Interviewer: The target is an NLP/P60 protein from Hypocreales, possibly one domain of it: MKSSSLVALGAGLAAAAPISASSLGASFFSVSSSVVVADGSEVVKRKNLPGLDDVQTANAVAIMNENYAQQLGRQGCIAAITTALTESSLRILANHVVPESLNYRHDGLGSDNDSVGIFQQRAVYYTDVACNMGAACSAGQFFSDMTAVGGWQTMDVATLCQEVQRSAIPEAYKKYVGMATSICQAARL

The starting binder is a nanobody: EVQLVESGGGVVQPGGSLRLSCAASGFTFSDYVMSWVRQAPGKGPEWVSSINMDSSFILYADSVKGRFTISRDNSKNTLYLQMNSLRPEDTALYYCARDTQRKSGGPGYVSSQGTLVTVSS

Backbone model:
Amino acid sequence: MKSSSLVALGAGLAAAAPISASSLGASFFSVSSSVVVADGSEVVKRKNLPGLDDVQTANAVAIMNENYAQQLGRQGCIAAITTALTESSLRILANHVVPESLNYRHDGLGSDNDSVGIFQQRAVYYTDVACNMGAACSAGQFFSDMTAVGGWQTMDVATLCQEVQRSAIPEAYKKYVGMATSICQAARL
Amino acid sequence: EVQLVESGGGVVQPGGSLRLSCAASGFTFSDYVMSWVRQAPGKGPEWVSSINMDSSFILYADSVKGRFTISRDNSKNTLYLQMNSLRPEDTALYYCARDTQRKSGGPGYVSSQGTLVTVSS
Repeated sequence: MKSSSLVALGAGLAAAAPISASSLGASFFSVSSSVVVADGSEVVKRKNLPGLDDVQTANAVAIMNENYAQQLGRQGCIAAITTALTESSLRILANHVVPESLNYRHDGLGSDNDSVGIFQQRAVYYTDVACNMGAACSAGQFFSDMTAVGGWQTMDVATLCQEVQRSAIPEAYKKYVGMATSICQAARL
Repeated sequence: EVQLVESGGGVVQPGGSLRLSCAASGFTFSDYVMSWVRQAPGKGPEWVSSINMDSSFILYADSVKGRFTISRDNSKNTLYLQMNSLRPEDTALYYCARDTQRKSGGPGYVSSQGTLVTVSS
């Protein structure tokens, strides 16, 4: 029989996530939310990543799971998290200009041309709007473009993000590389 | 040099129709998303419609949806705008634009001339 323990989180945010084990020789983490029931059933909370709230943490985990599935290592994690932080603050954004985007789960609204989703992928170029509005699926599209960049494995991360995104503000990604690095390190990626 | 030349504008009564054309040269037309932008007298530019490279994805501003149809013929390097059920508020100078390729902003290059559409009763 395995014991459950609580891991205290320093952040001010909480989710209906599983509560993880303490440092008393065993630590348990759950990747899913638990339902709190009146009959005293176990409540398990998921630990938030550094500097992120519940929604941002869930989205970052989805991106990191896609990175793992594609075996892209630390570089892939940092590049994707940097980009999503810069583009949307790790929130899945719908856009009224792309009416289909409103039909999918979203964390907010954006208004940057026809950009939608967590990576702000322009719908006229990334025409699978359902995919754009999914954290994991859109991360797959980002990684497909990222791995086509020559030298991506060792390129400066902010430069790599700009090569993929071709944004109007080439220096914007530099701001979030440090935070993305901390997030990826916390996830042991 | 990138060149975009619009034609087909004119004066039409409300409820009428016009078809605009934009002849493109100086770049590989089939590699670019293309857009229509309009500017009414005394107003700023207003995006109208965009079409991707193979016409598989098309967007319209709410103000024109259902009335306007964008199309392209990559073999002729030409962009079109079919405008039906025209209204006085559609009166504007119409420009075609070569869109940016990925994440960077919206329509980039806009021709110097445009074609004038006047809808008057």

Where do they meet?

Designer: Numbering each chain sequentially, binder V33, M53, F57 and L59 cover a patch around target V124 and Y125. The nanobody's third hypervariable loop supplies salt bridges: D99 to target R122, R102 to target D145, and K103 to target E87 and D112. All structures and binding effects here are predictions, so experiments might disagree.

Interviewer: What does S50R/S104K do?

Designer: It is predicted to bind worse. Both serines only graze the target. In a shifted pose, R50 pairs with target D114, and K104 with target E87 and D112. However, R50 also approaches target R122, and that repulsion may offset the new salt bridges.

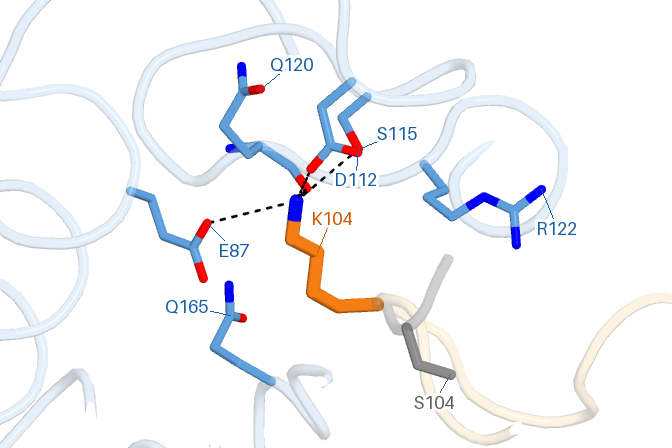
S104K near target E87, D112 and Q165, with the old binder laid onto the new pose, the old side chain gray, the new orange and target residues blue. These views use one predicted model apiece and draw its polar contacts as dashes; the description keeps to bonds found in a majority of the models.

Interviewer: And R102L/G105T?

Designer: This mutant is a poorer predicted binder, with no reliable pose. Leucine cannot reproduce R102's salt bridge to target D145 or hydrogen bond to target Y126, though losing the flexible G105 could also matter.

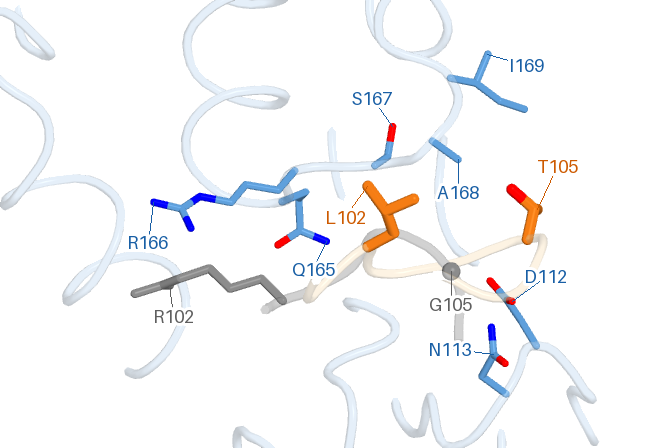
R102L/G105T laid onto the earlier pose, near target D112, Q165 and A168.

Interviewer: What about V33I?

Designer: It is expected to reduce affinity sharply. V33 rests against target V124 and Y125, whereas the mutant cannot be placed confidently. The contacts don't explain why one added carbon matters so much.

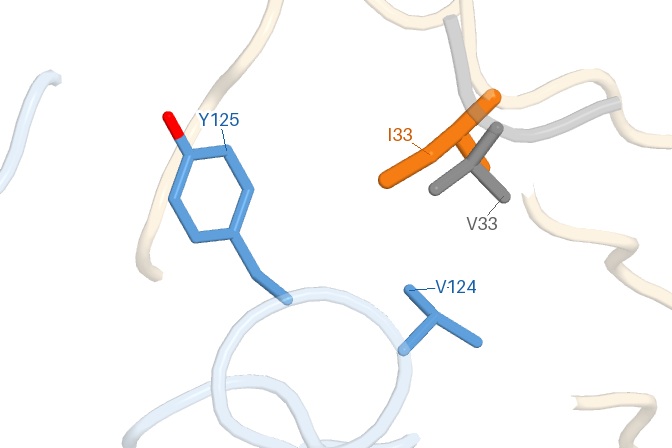
V33I beside target V124 and Y125.

Interviewer: And V33I/F57R?

Designer: That pair is predicted to bind better and becomes the parent sequence, the basis for further replacements. I33 keeps valine's partners. Where F57 offered only packing, R57 forms a salt bridge with target E100 and a hydrogen bond to the target T127 backbone. The pose shifts, and binder S50 gains a hydrogen bond to target R122. Since V33I alone fares badly, F57R makes the difference here, perhaps by settling a pose that accommodates isoleucine.

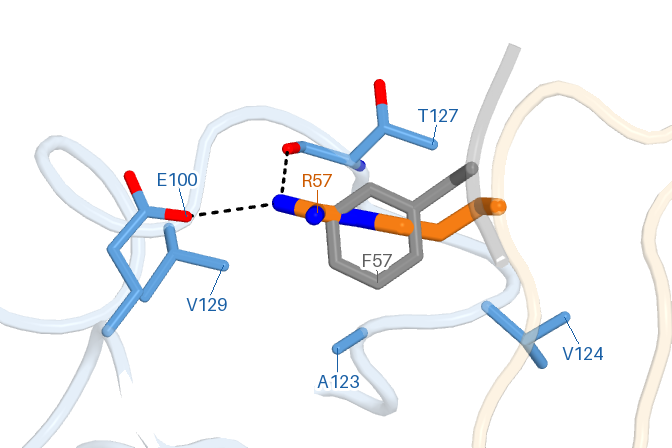
F57R among target E100, V124 and T127.

Interviewer: How does R57Y/R102N fare?

Designer: It is a far poorer predicted binder, and its placement is uncertain. Tyrosine lacks the charge to pair with target E100, while asparagine probably cannot span R102's contacts with target Y125, Y126, D145 and Q165. Either loss could be responsible.

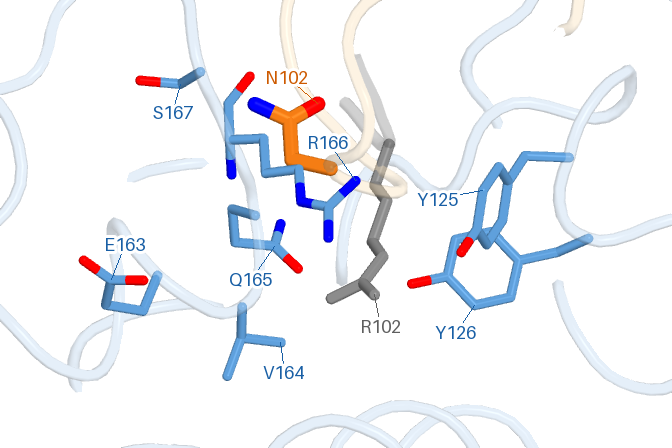
R102N laid onto the earlier pose, near target Y125, Y126 and Q165.

Interviewer: What happens with S50T/G105D?

Designer: It is predicted to diminish binding greatly. T50 loses serine's hydrogen bond to target R122, and D105 brings a negative charge beside target D112, where glycine made little contact. Binder W47 also loses its packing against target N113 and D114. Both the missing bond and the repulsion plausibly contribute.

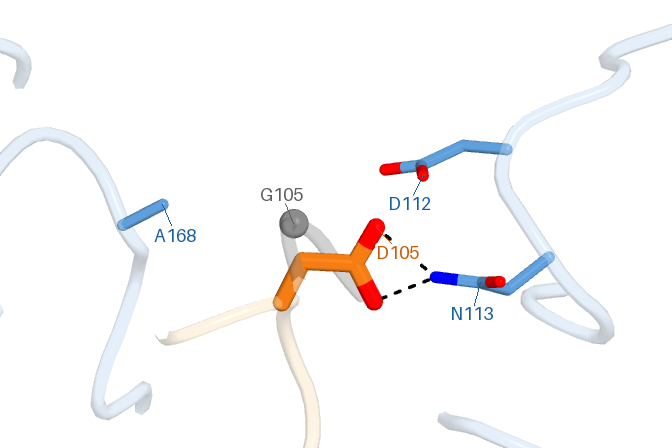
G105D beside target D112, N113 and A168.

Interviewer: And R102K/S104A?

Designer: This is expected to enhance affinity, and both replacements join the parent sequence. In the shifted pose, R102 lay near the like-charged target R166 and only packed against target D145. K102 makes a salt bridge with that aspartate and a hydrogen bond to target Y126. A104 gives up serine's hydrogen bonds to target D112 and S115, but binder N52, T100 and P107 gain contacts with target V124, R122 and R166, respectively. The loop may sit more comfortably overall, though neither replacement can be credited alone.

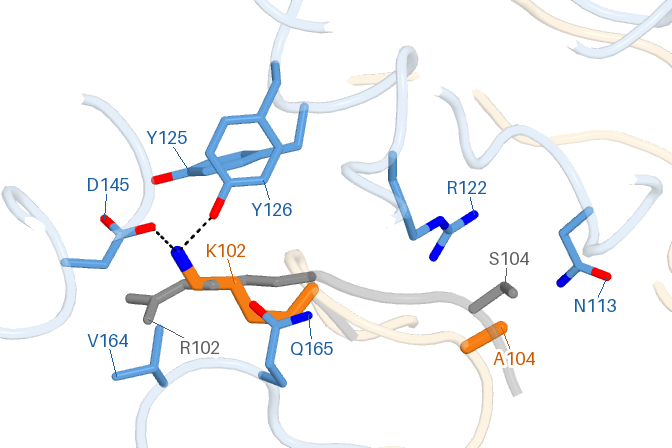
R102K/S104A among target R122, Y126, D145 and Q165.

Interviewer: What does D99E do?

Designer: The mutant is predicted to bind much worse, with no dependable pose. D99 forms a salt bridge with target R122. Glutamate keeps the charge but is longer, which suggests that this pairing needs precise spacing.

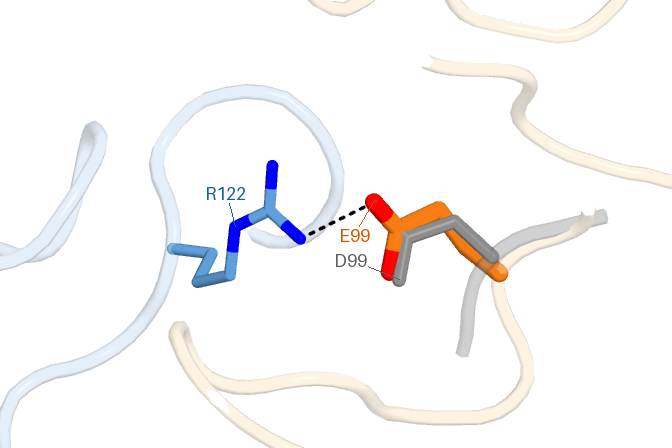
D99E beside target R122.

Interviewer: How about R57Y/G106L?

Designer: It is expected to reduce affinity substantially. Y57 still touches target T127 but loses arginine's hydrogen bond to its backbone. L106, like the glycine, hardly reaches the target. Binder T100, Q101 and K103 all lose contacts, so leucine may be distorting their loop.

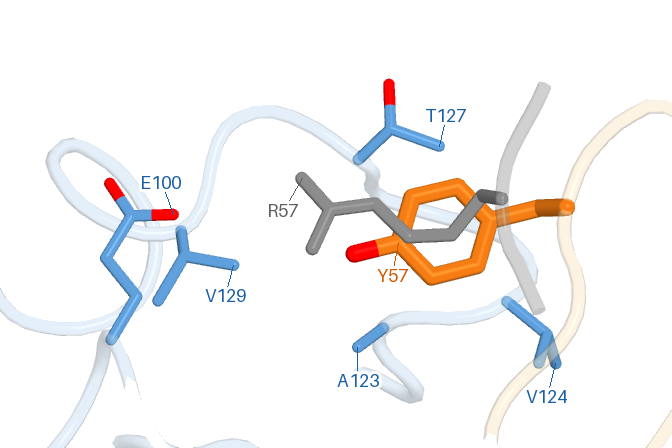
R57Y near target A123, V124 and T127.

Interviewer: And I33W/I51F?

Designer: That gives a much poorer predicted binder, without a trustworthy pose. I33 already lies against target V124 and Y125, so tryptophan may not fit. I51 scarcely meets the target, and phenylalanine there might disturb the nanobody's own packing.

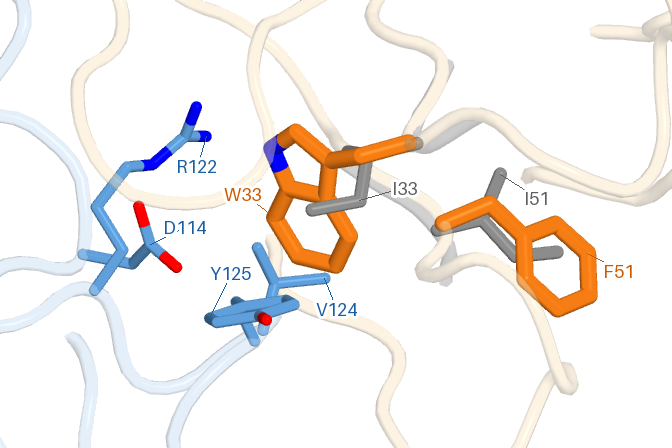
I33W/I51F laid onto the earlier pose, near target V124 and Y125.

Interviewer: What comes of N52F/R57Y?

Designer: These replacements are predicted to diminish binding severely, and no clear pose emerges. N52 and R57 both touch target V124, where two rings could be crowded. Every mutant containing R57Y has fared badly, though always alongside another replacement.

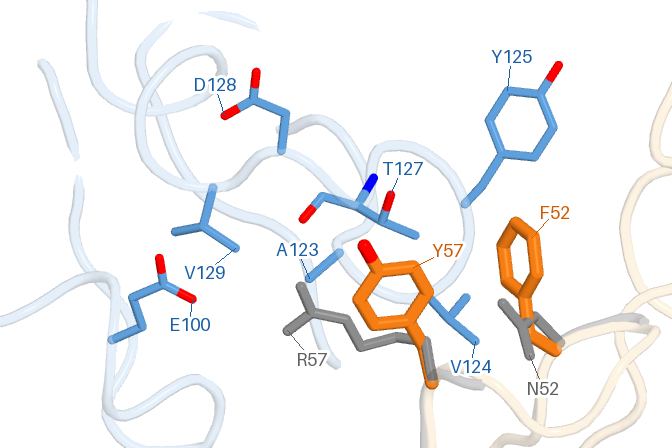
N52F/R57Y laid onto the earlier pose, near target E100, V124 and T127.

Interviewer: And N52S/P107R?

Designer: It is predicted to bind far worse, and its position is unresolved. Serine may lose N52's contact with target V124. P107 lies against target R166 and hydrogen-bonds to it through the backbone, so arginine could both loosen the loop and repel that partner.

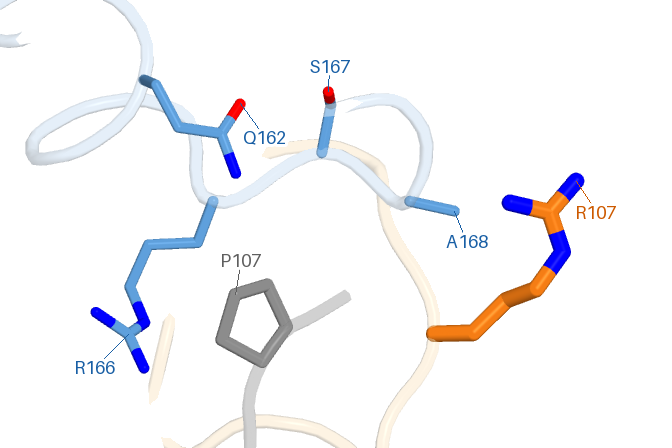
P107R laid onto the earlier pose, near target Q162 and R166.

Interviewer: What about I33L/N52P?

Designer: The pair is expected to reduce affinity greatly. L33 keeps contact with target V124 but loses target Y125, P52 only brushes the valine that asparagine packed against, and binder R57 stops packing against target T127. Shape seems to matter here beyond hydrophobicity, and proline may also strain the backbone.

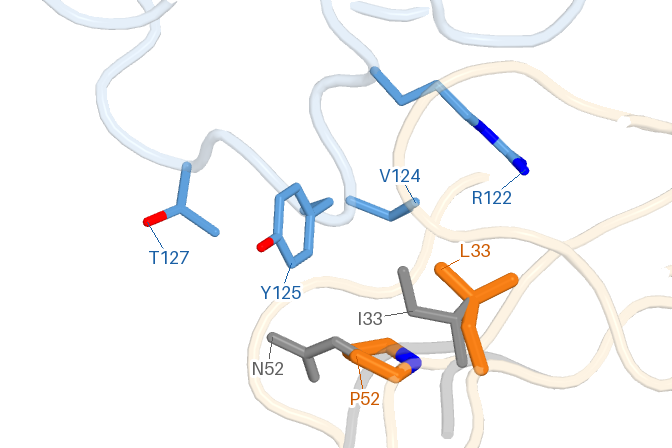
I33L/N52P near target V124, Y125 and T127.

Interviewer: How does L59F fare?

Designer: It is predicted to boost binding and enters the parent sequence. F59 retains leucine's contacts with target V98, D114 and V124 and adds target A123. The broader ring probably covers this surface more fully.

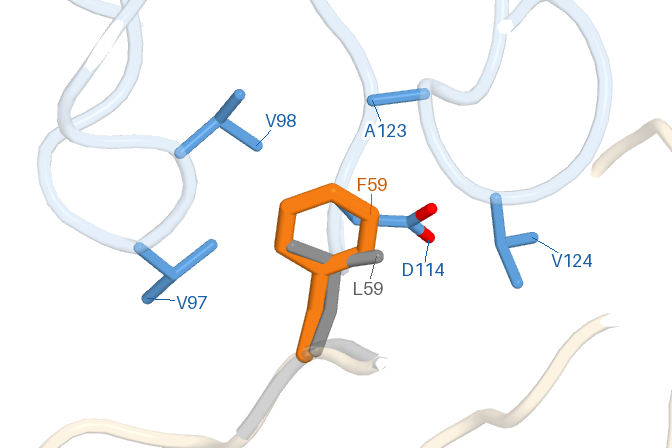
L59F among target V98, D114, A123 and V124.

Interviewer: And R57G/F59L?

Designer: It is a far poorer predicted binder, with no convincing pose. Glycine removes the side chain that engages target V124 and T127, and F59L gives up the ring. Because the previous parent sequence held its pose with L59, losing R57 is the likelier main cause.

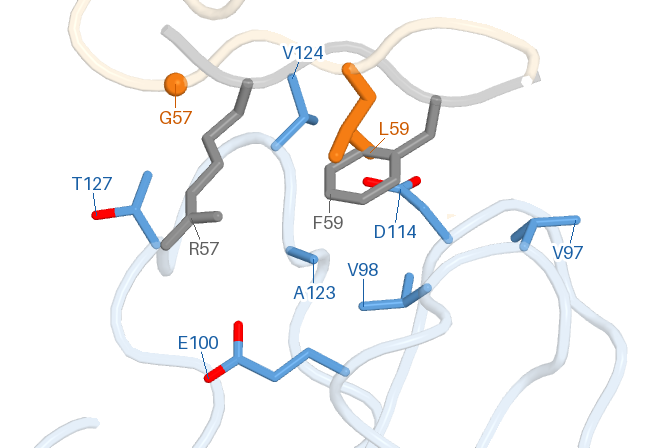
R57G/F59L near target V98, E100, V124 and T127.

Interviewer: Which design is best overall?

Designer: The one carrying V33I/F57R/L59F/R102K/S104A, which has a confidently modelled interface and is predicted to bind far better than the start: EVQLVESGGGVVQPGGSLRLSCAASGFTFSDYIMSWVRQAPGKGPEWVSSINMDSSRIFYADSVKGRFTISRDNSKNTLYLQMNSLRPEDTALYYCARDTQKKAGGPGYVSSQGTLVTVSS

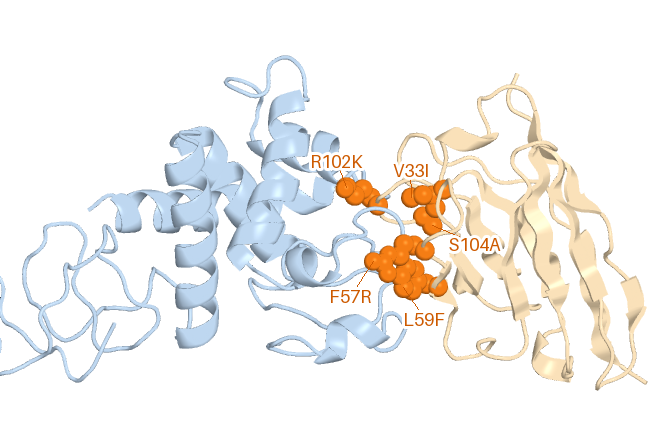
The final complex, with the target pale blue, the binder pale orange and side chains that differ from the start as orange spheres.

Interviewer: What does this target want from a binder?

Designer: The predictions favor closely fitted packing around target V124 from binder I33, N52 and an aromatic F59, with W47 against target V97, N113 and D114. I33 is favored only in company with R57, whose hydrogen bond to the target T127 backbone persists in the final model even though its salt bridge does not.

They also favor short polar partners for target R122, namely binder S50 and D99. Along the loop, K103 pairs with target D112, while K102 and P107 lie against target R166. Lysine at 102 is supported together with a small alanine at 104, although its bridge to target D145 is absent from the final model.

The predictions argue against lengthening binder D99 or removing R57. Less certainly, since these replacements come in pairs, they disfavor large rings at binder 33, 51 and 52, and like charges near target D112, R122 or R166. An added salt bridge is no guarantee of better predicted binding, because the surrounding shape and charge must suit it too.